The starting design is a 78-residue minibinder that rests its second and third helices against a Burkholderiaceae transcriptional regulator with an XRE-family helix-turn-helix domain.

Target sequence: MELAEVFGAVLREHRIRAELTQEQFAFEADIRRNYVSMLELGQHQPTLTMLFSLAAALKCSPSDLIAEVEQKLKNSRRSLRKAPKPAKKRVKASPRKSGREATDSSPRRARG

Starting binder sequence: SMSSAEAERRFRELVDSAVRTLEAMVDAGVPREDIESYAYSMLVRLLDLAKETGEKEIGRRFRRELKREYRRIMKRLQ

Binder residues Ala39, Tyr40, Leu43, Lys67 and Tyr70 surround the target's Phe27, and Leu47 lies against its Ile31. Around them, binder Glu36 and Ser37 hydrogen-bond to target Gln24 and Glu23, respectively. Salt bridges join binder Asp48 to Arg32, Arg63 and Lys67 to Asp30, and Arg71 to Glu28. All structures and outcomes here are computed, and none has been checked by experiment. Every mutation is in the binder, and each design is built from and compared with the reference, the best design up to that point.

The first design combines L43K and R71H. Leu43 packs against target Phe27 and Asp30, and Arg71 pairs with Glu28. The result is a poorer predicted binder, with no reliable pose. Burying a charge beside Phe27 and giving up a salt bridge could each be responsible.

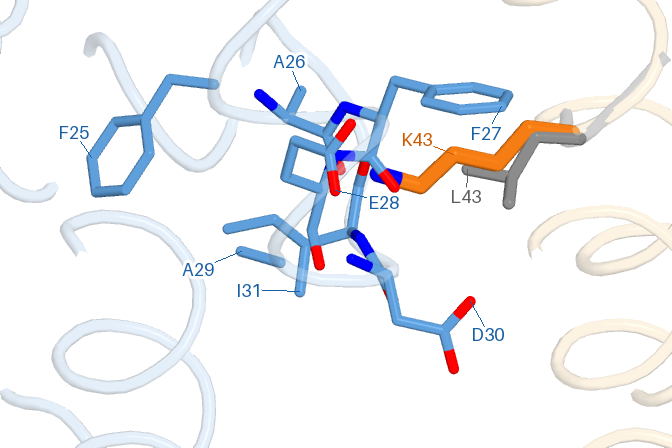
L43K overlaid on the reference pose near target Phe27, Asp30 and Ile31, with the old side chain gray, the new one orange and target residues blue. In every panel, a dashed line is a polar contact in that particular model; the discussion ignores those that don't recur across predictions.

E36F replaces the hydrogen-bond partner of target Gln24, while F62I changes a residue with no stable target contact. This design is a far better predicted binder and becomes the reference. Phe36 packs against target Glu23, Gln24 and Phe27, and binder Leu47 reaches Asp30, although Ser37 loses its bond to Glu23 and Tyr40 its packing on Arg33. The ring probably helps by covering Phe27 and removing a negative charge near Glu23, but a contribution from F62I cannot be excluded.

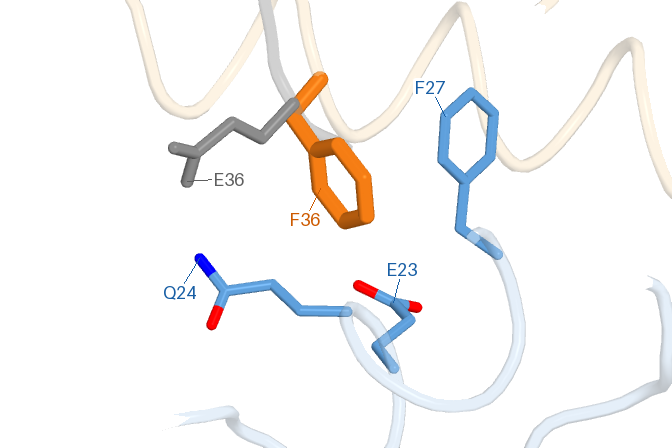
E36F beside target Glu23, Gln24 and Phe27.

L43G and D48V alter the leucine on target Phe27 and Asp30 and the aspartate paired with Arg32. A far poorer predicted binder results, and its placement is uncertain. Glycine likely leaves a cavity and loosens the helix, while valine cannot form the salt bridge.

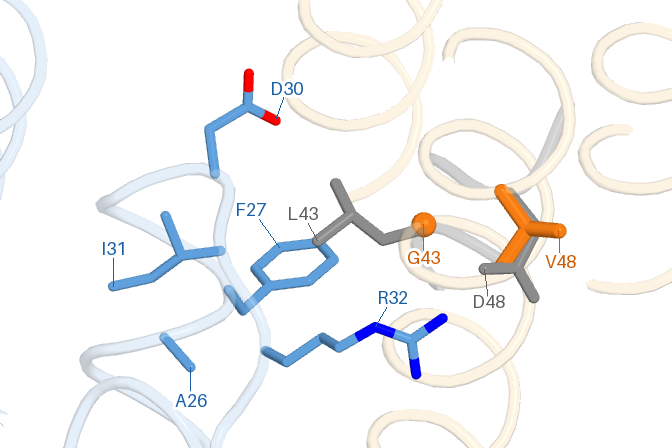
L43G and D48V overlaid on the reference pose near target Phe27, Asp30 and Arg32.

The next design pairs F36I with L43F, changing residues that both touch target Phe27. It is a far poorer predicted binder and has no dependable pose. Isoleucine may cover less surface than the ring it replaces, but this comparison cannot separate the mutations.

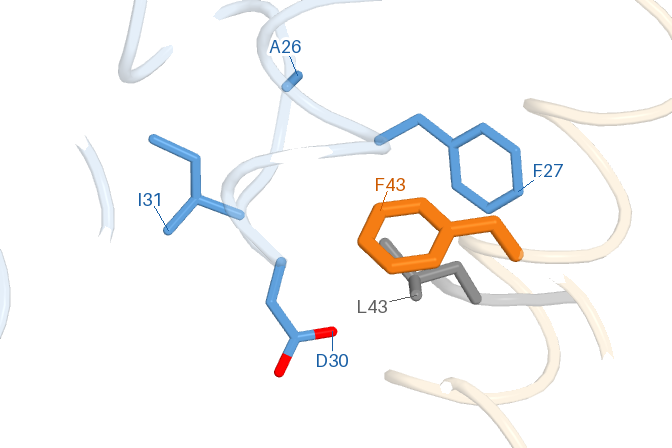
L43F beside target Ala26, Phe27, Asp30 and Ile31.

K56V and K75A remove helix 3 lysines that make no lasting contact with the target. Together they give a better predicted binder, and both are carried forward. Neither new residue engages the target, so the contacts do not explain the gain.

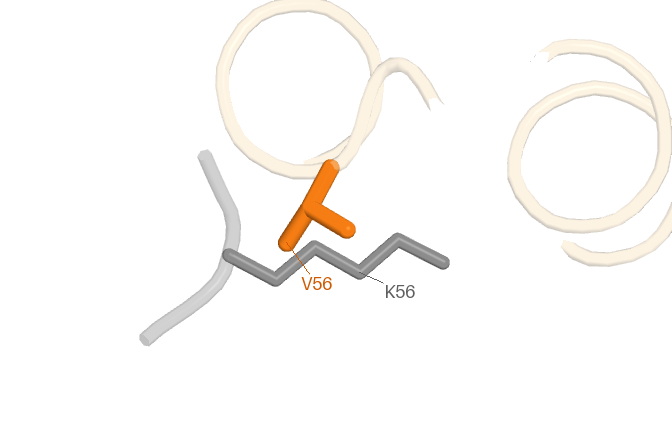
K56V, with no target residue close enough to be drawn.

L43F now appears alone, again replacing the leucine on target Phe27 and Asp30. The design is a better predicted binder and takes over as the reference. Phe43 keeps those contacts and adds Ala26 and Ile31, suggesting that the ring fills the space between the target's helix and loop more fully. Binder Lys67 shifts its backbone hydrogen bond from Glu28 to Phe27, and Arg63 packs less against Asp30 but keeps its salt bridge. In hindsight, F36I is the likelier cause of the earlier pair's decline.

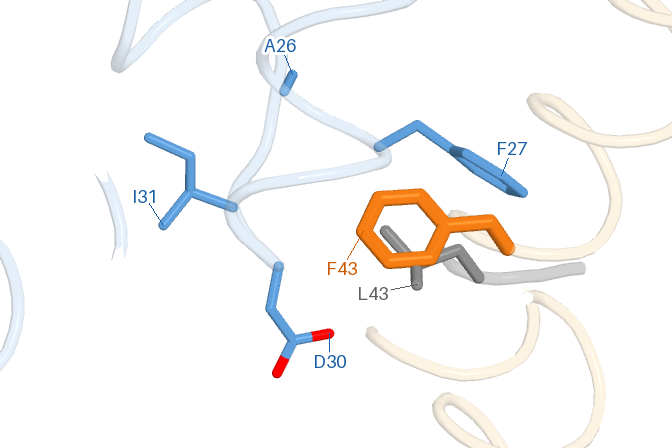
L43F with target Ala26, Phe27, Asp30 and Ile31.

F36M changes the ring lying on target Glu23, Gln24 and Phe27, and V56E changes a residue away from the interface. The pair yields a far poorer predicted binder. Met36 retains Gln24 and Phe27 but loses Glu23, even as binder Ser37 and Tyr40 recover their starting contacts. A flexible chain may substitute badly for a flat ring, though Glu56 could also matter.

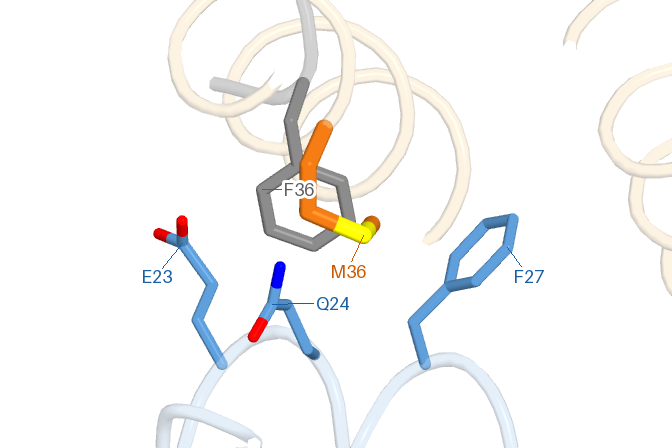
F36M beside target Glu23, Gln24 and Phe27.

F36E and F43H replace both phenylalanines that flank target Phe27. This, too, is a far poorer predicted binder. Glu36 touches only Gln24, and His43 hydrogen-bonds to the Ile31 backbone but no longer packs on Ala26 or Ile31. Binder Tyr40 also leaves Phe27, and Lys67 loses its salt bridge to Asp30. The added polar bond apparently cannot offset the lost nonpolar packing.

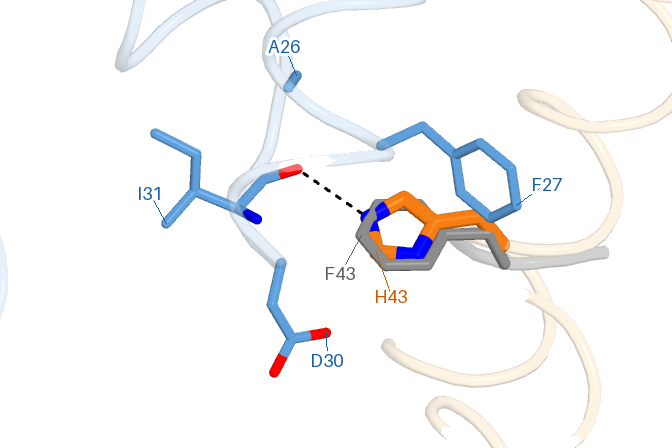
F43H beside target Ala26, Phe27, Asp30 and Ile31.

In the design carrying A50E and R63S, the original alanine has no steady target contact and the arginine pairs with target Asp30. The outcome is a far poorer predicted binder. Ser63 only grazes Asp30, and Glu50 lies near Glu101 in the target's tail. Both the missing salt bridge and charge repulsion are plausible causes.

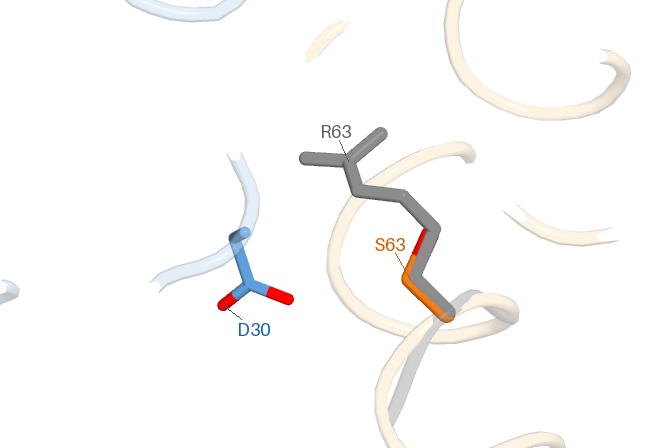
R63S near target Asp30, with the earlier binder overlaid on the new pose.

L47F enlarges a residue that now only brushes target Asp30, Ile31 and Arg32, while D48G removes the salt-bridge partner of Arg32. The combination is a far poorer predicted binder. Phe47 packs against that loop, but Gly48 makes no stable contact and binder Lys67 parts from Asp30. The extra packing seems insufficient to replace the charge pairs.

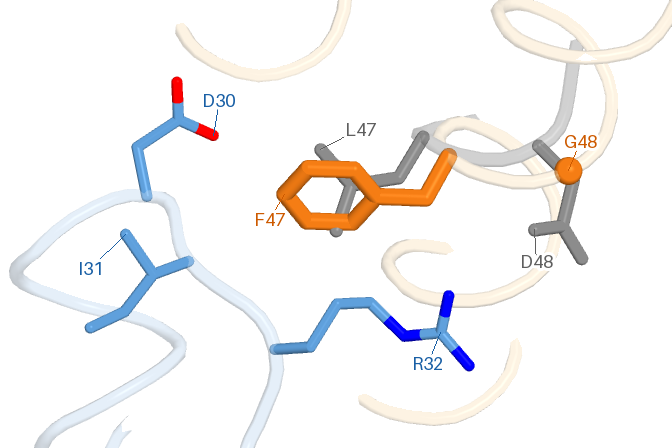
L47F and D48G beside target Asp30, Ile31 and Arg32.

F43W and D48N modify the ring spanning target Ala26, Phe27, Asp30 and Ile31 and the aspartate facing Arg32. They produce a far poorer predicted binder. Trp43 reaches Arg32 and hydrogen-bonds to Asp30 but loses Ala26, Asn48 holds Arg32 by a neutral hydrogen bond, and binder Lys67 loses its salt bridge. Tryptophan may be too bulky here, or the missing charge may dominate.

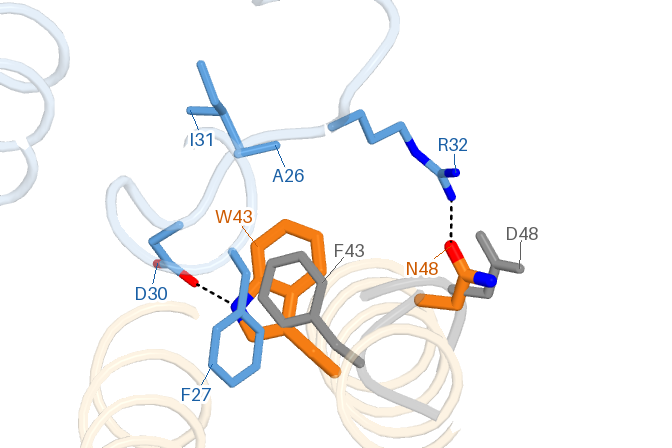
F43W and D48N beside target Ala26, Phe27, Asp30, Ile31 and Arg32.

D48M alone changes the residue paired with target Arg32. The design is a poorer predicted binder. Met48 scarcely reaches the arginine and no other contact changes, which points to the value of the salt bridge itself.

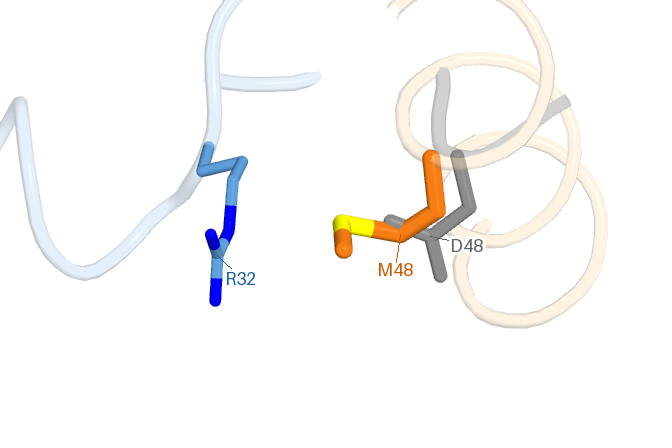
D48M beside target Arg32.

Y40D and L47W come next. Tyr40 packs on target Glu23 and Phe27 and hydrogen-bonds to the Arg33 backbone, whereas Leu47 lightly touches the loop. The model returns a far poorer predicted binder without a settled pose. Aspartate probably uncovers Phe27 and repels Glu23, and tryptophan may crowd the loop.

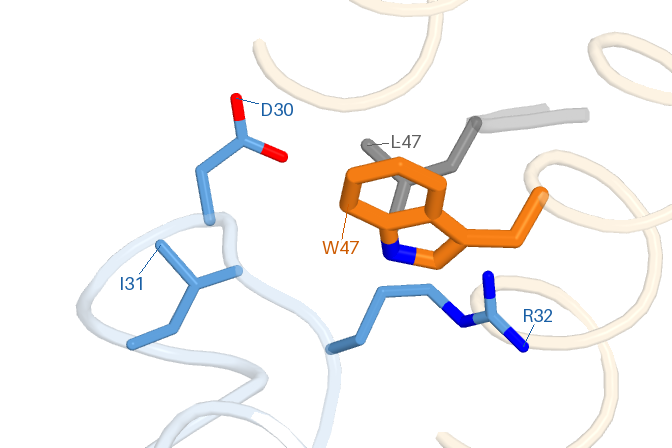
L47W beside target Asp30, Ile31 and Arg32.

F36T and R63F replace the ring on target Glu23, Gln24 and Phe27 and the arginine paired with Asp30. This design is a far poorer predicted binder, and its pose is unresolved. Threonine is likely too small to cover the same surface, and phenylalanine offers Asp30 no countercharge.

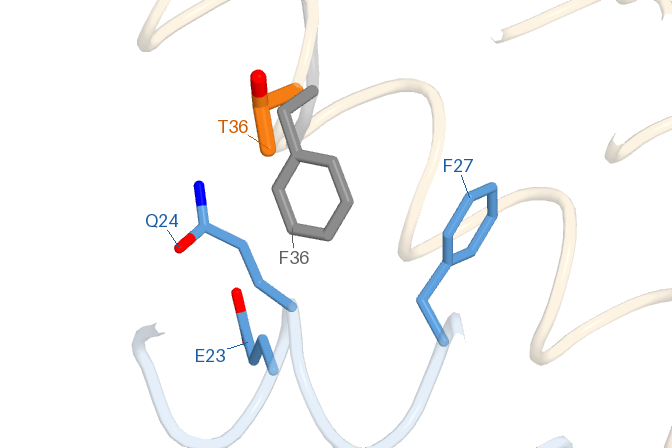
F36T overlaid on the reference pose near target Glu23, Gln24 and Phe27.

F36E and F43L return the phenylalanines around target Phe27 to their starting identities. The reversion gives a far poorer predicted binder. Glu36 again hydrogen-bonds to Gln24, and Leu43 touches only Phe27 and Asp30. Since F62I, K56V and K75A remain in place, the drop supports a direct role for the pair of rings.

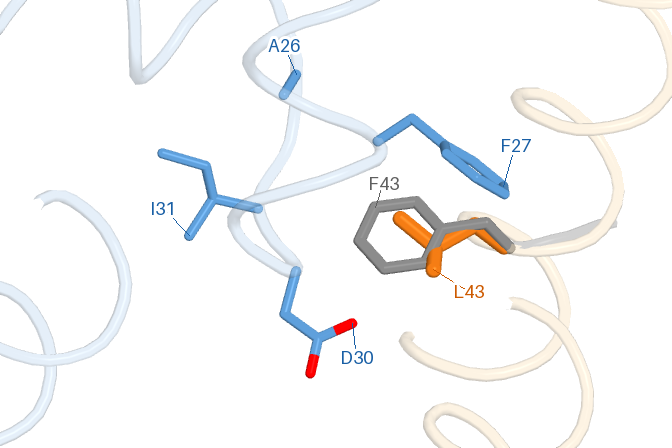
F43L near target Ala26, Phe27, Asp30 and Ile31, with the earlier binder overlaid on the new pose.

R63S removes a salt bridge to target Asp30, while L66F enlarges a residue at the edge of Phe27. A far poorer predicted binder emerges. Phe66 packs on Phe27, but Ser63 hardly touches Asp30 and binder Phe43 loses Ile31. The lost charge pair or crowding by the new ring may outweigh the added contact.

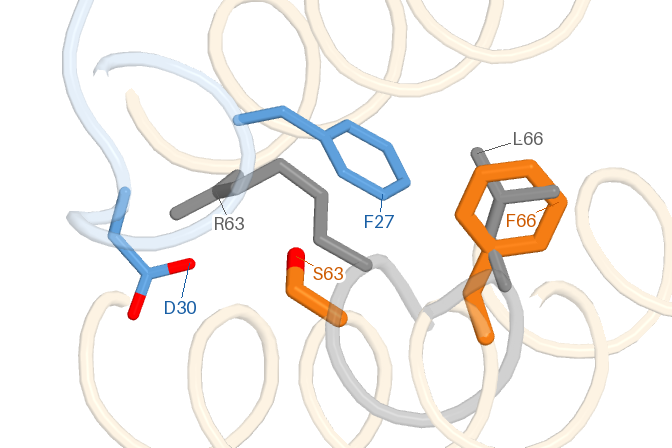
R63S and L66F beside target Phe27 and Asp30.

The best design overall carries E36F, L43F, K56V, F62I and K75A. It is a far better predicted binder than the start, and its interface is modelled with confidence.

Final binder sequence: SMSSAEAERRFRELVDSAVRTLEAMVDAGVPREDIFSYAYSMFVRLLDLAKETGEVEIGRRIRRELKREYRRIMARLQ

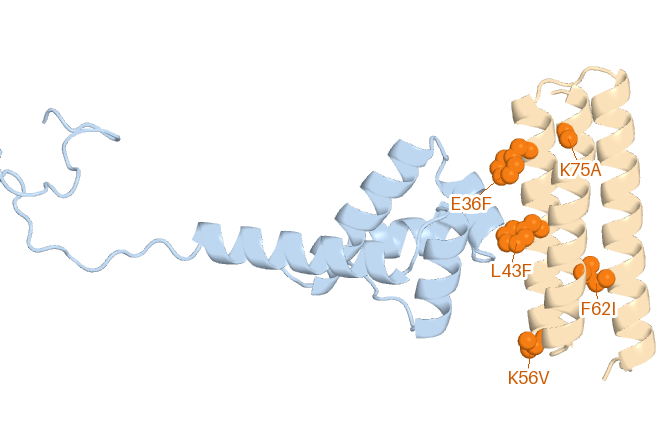
The final complex, with the target pale blue, the binder pale orange and side chains that differ from the start as orange spheres.

For this target, the predictions favor an aromatic cluster around its Phe27, formed by binder Phe36, Tyr40, Phe43 and Tyr70. Phenylalanine at 36 also covers Glu23 and Gln24, and at 43 it extends to Ala26, Asp30 and Ile31. They also favor complementary charges at the rim: an acid at binder position 48 for Arg32, basic residues at 63 and 67 for Asp30, and arginine at 71 for Glu28. Single mutations support Phe43 and Asp48, whereas the other preferences rest on paired mutations or, for Lys67 and Tyr70, on contacts alone. The predictions argue against small or polar replacements for the rings at 36, 40 and 43, against tryptophan at 43 when Asp48 is also lost, and against trading a salt bridge for extra bulk at 47 or 66.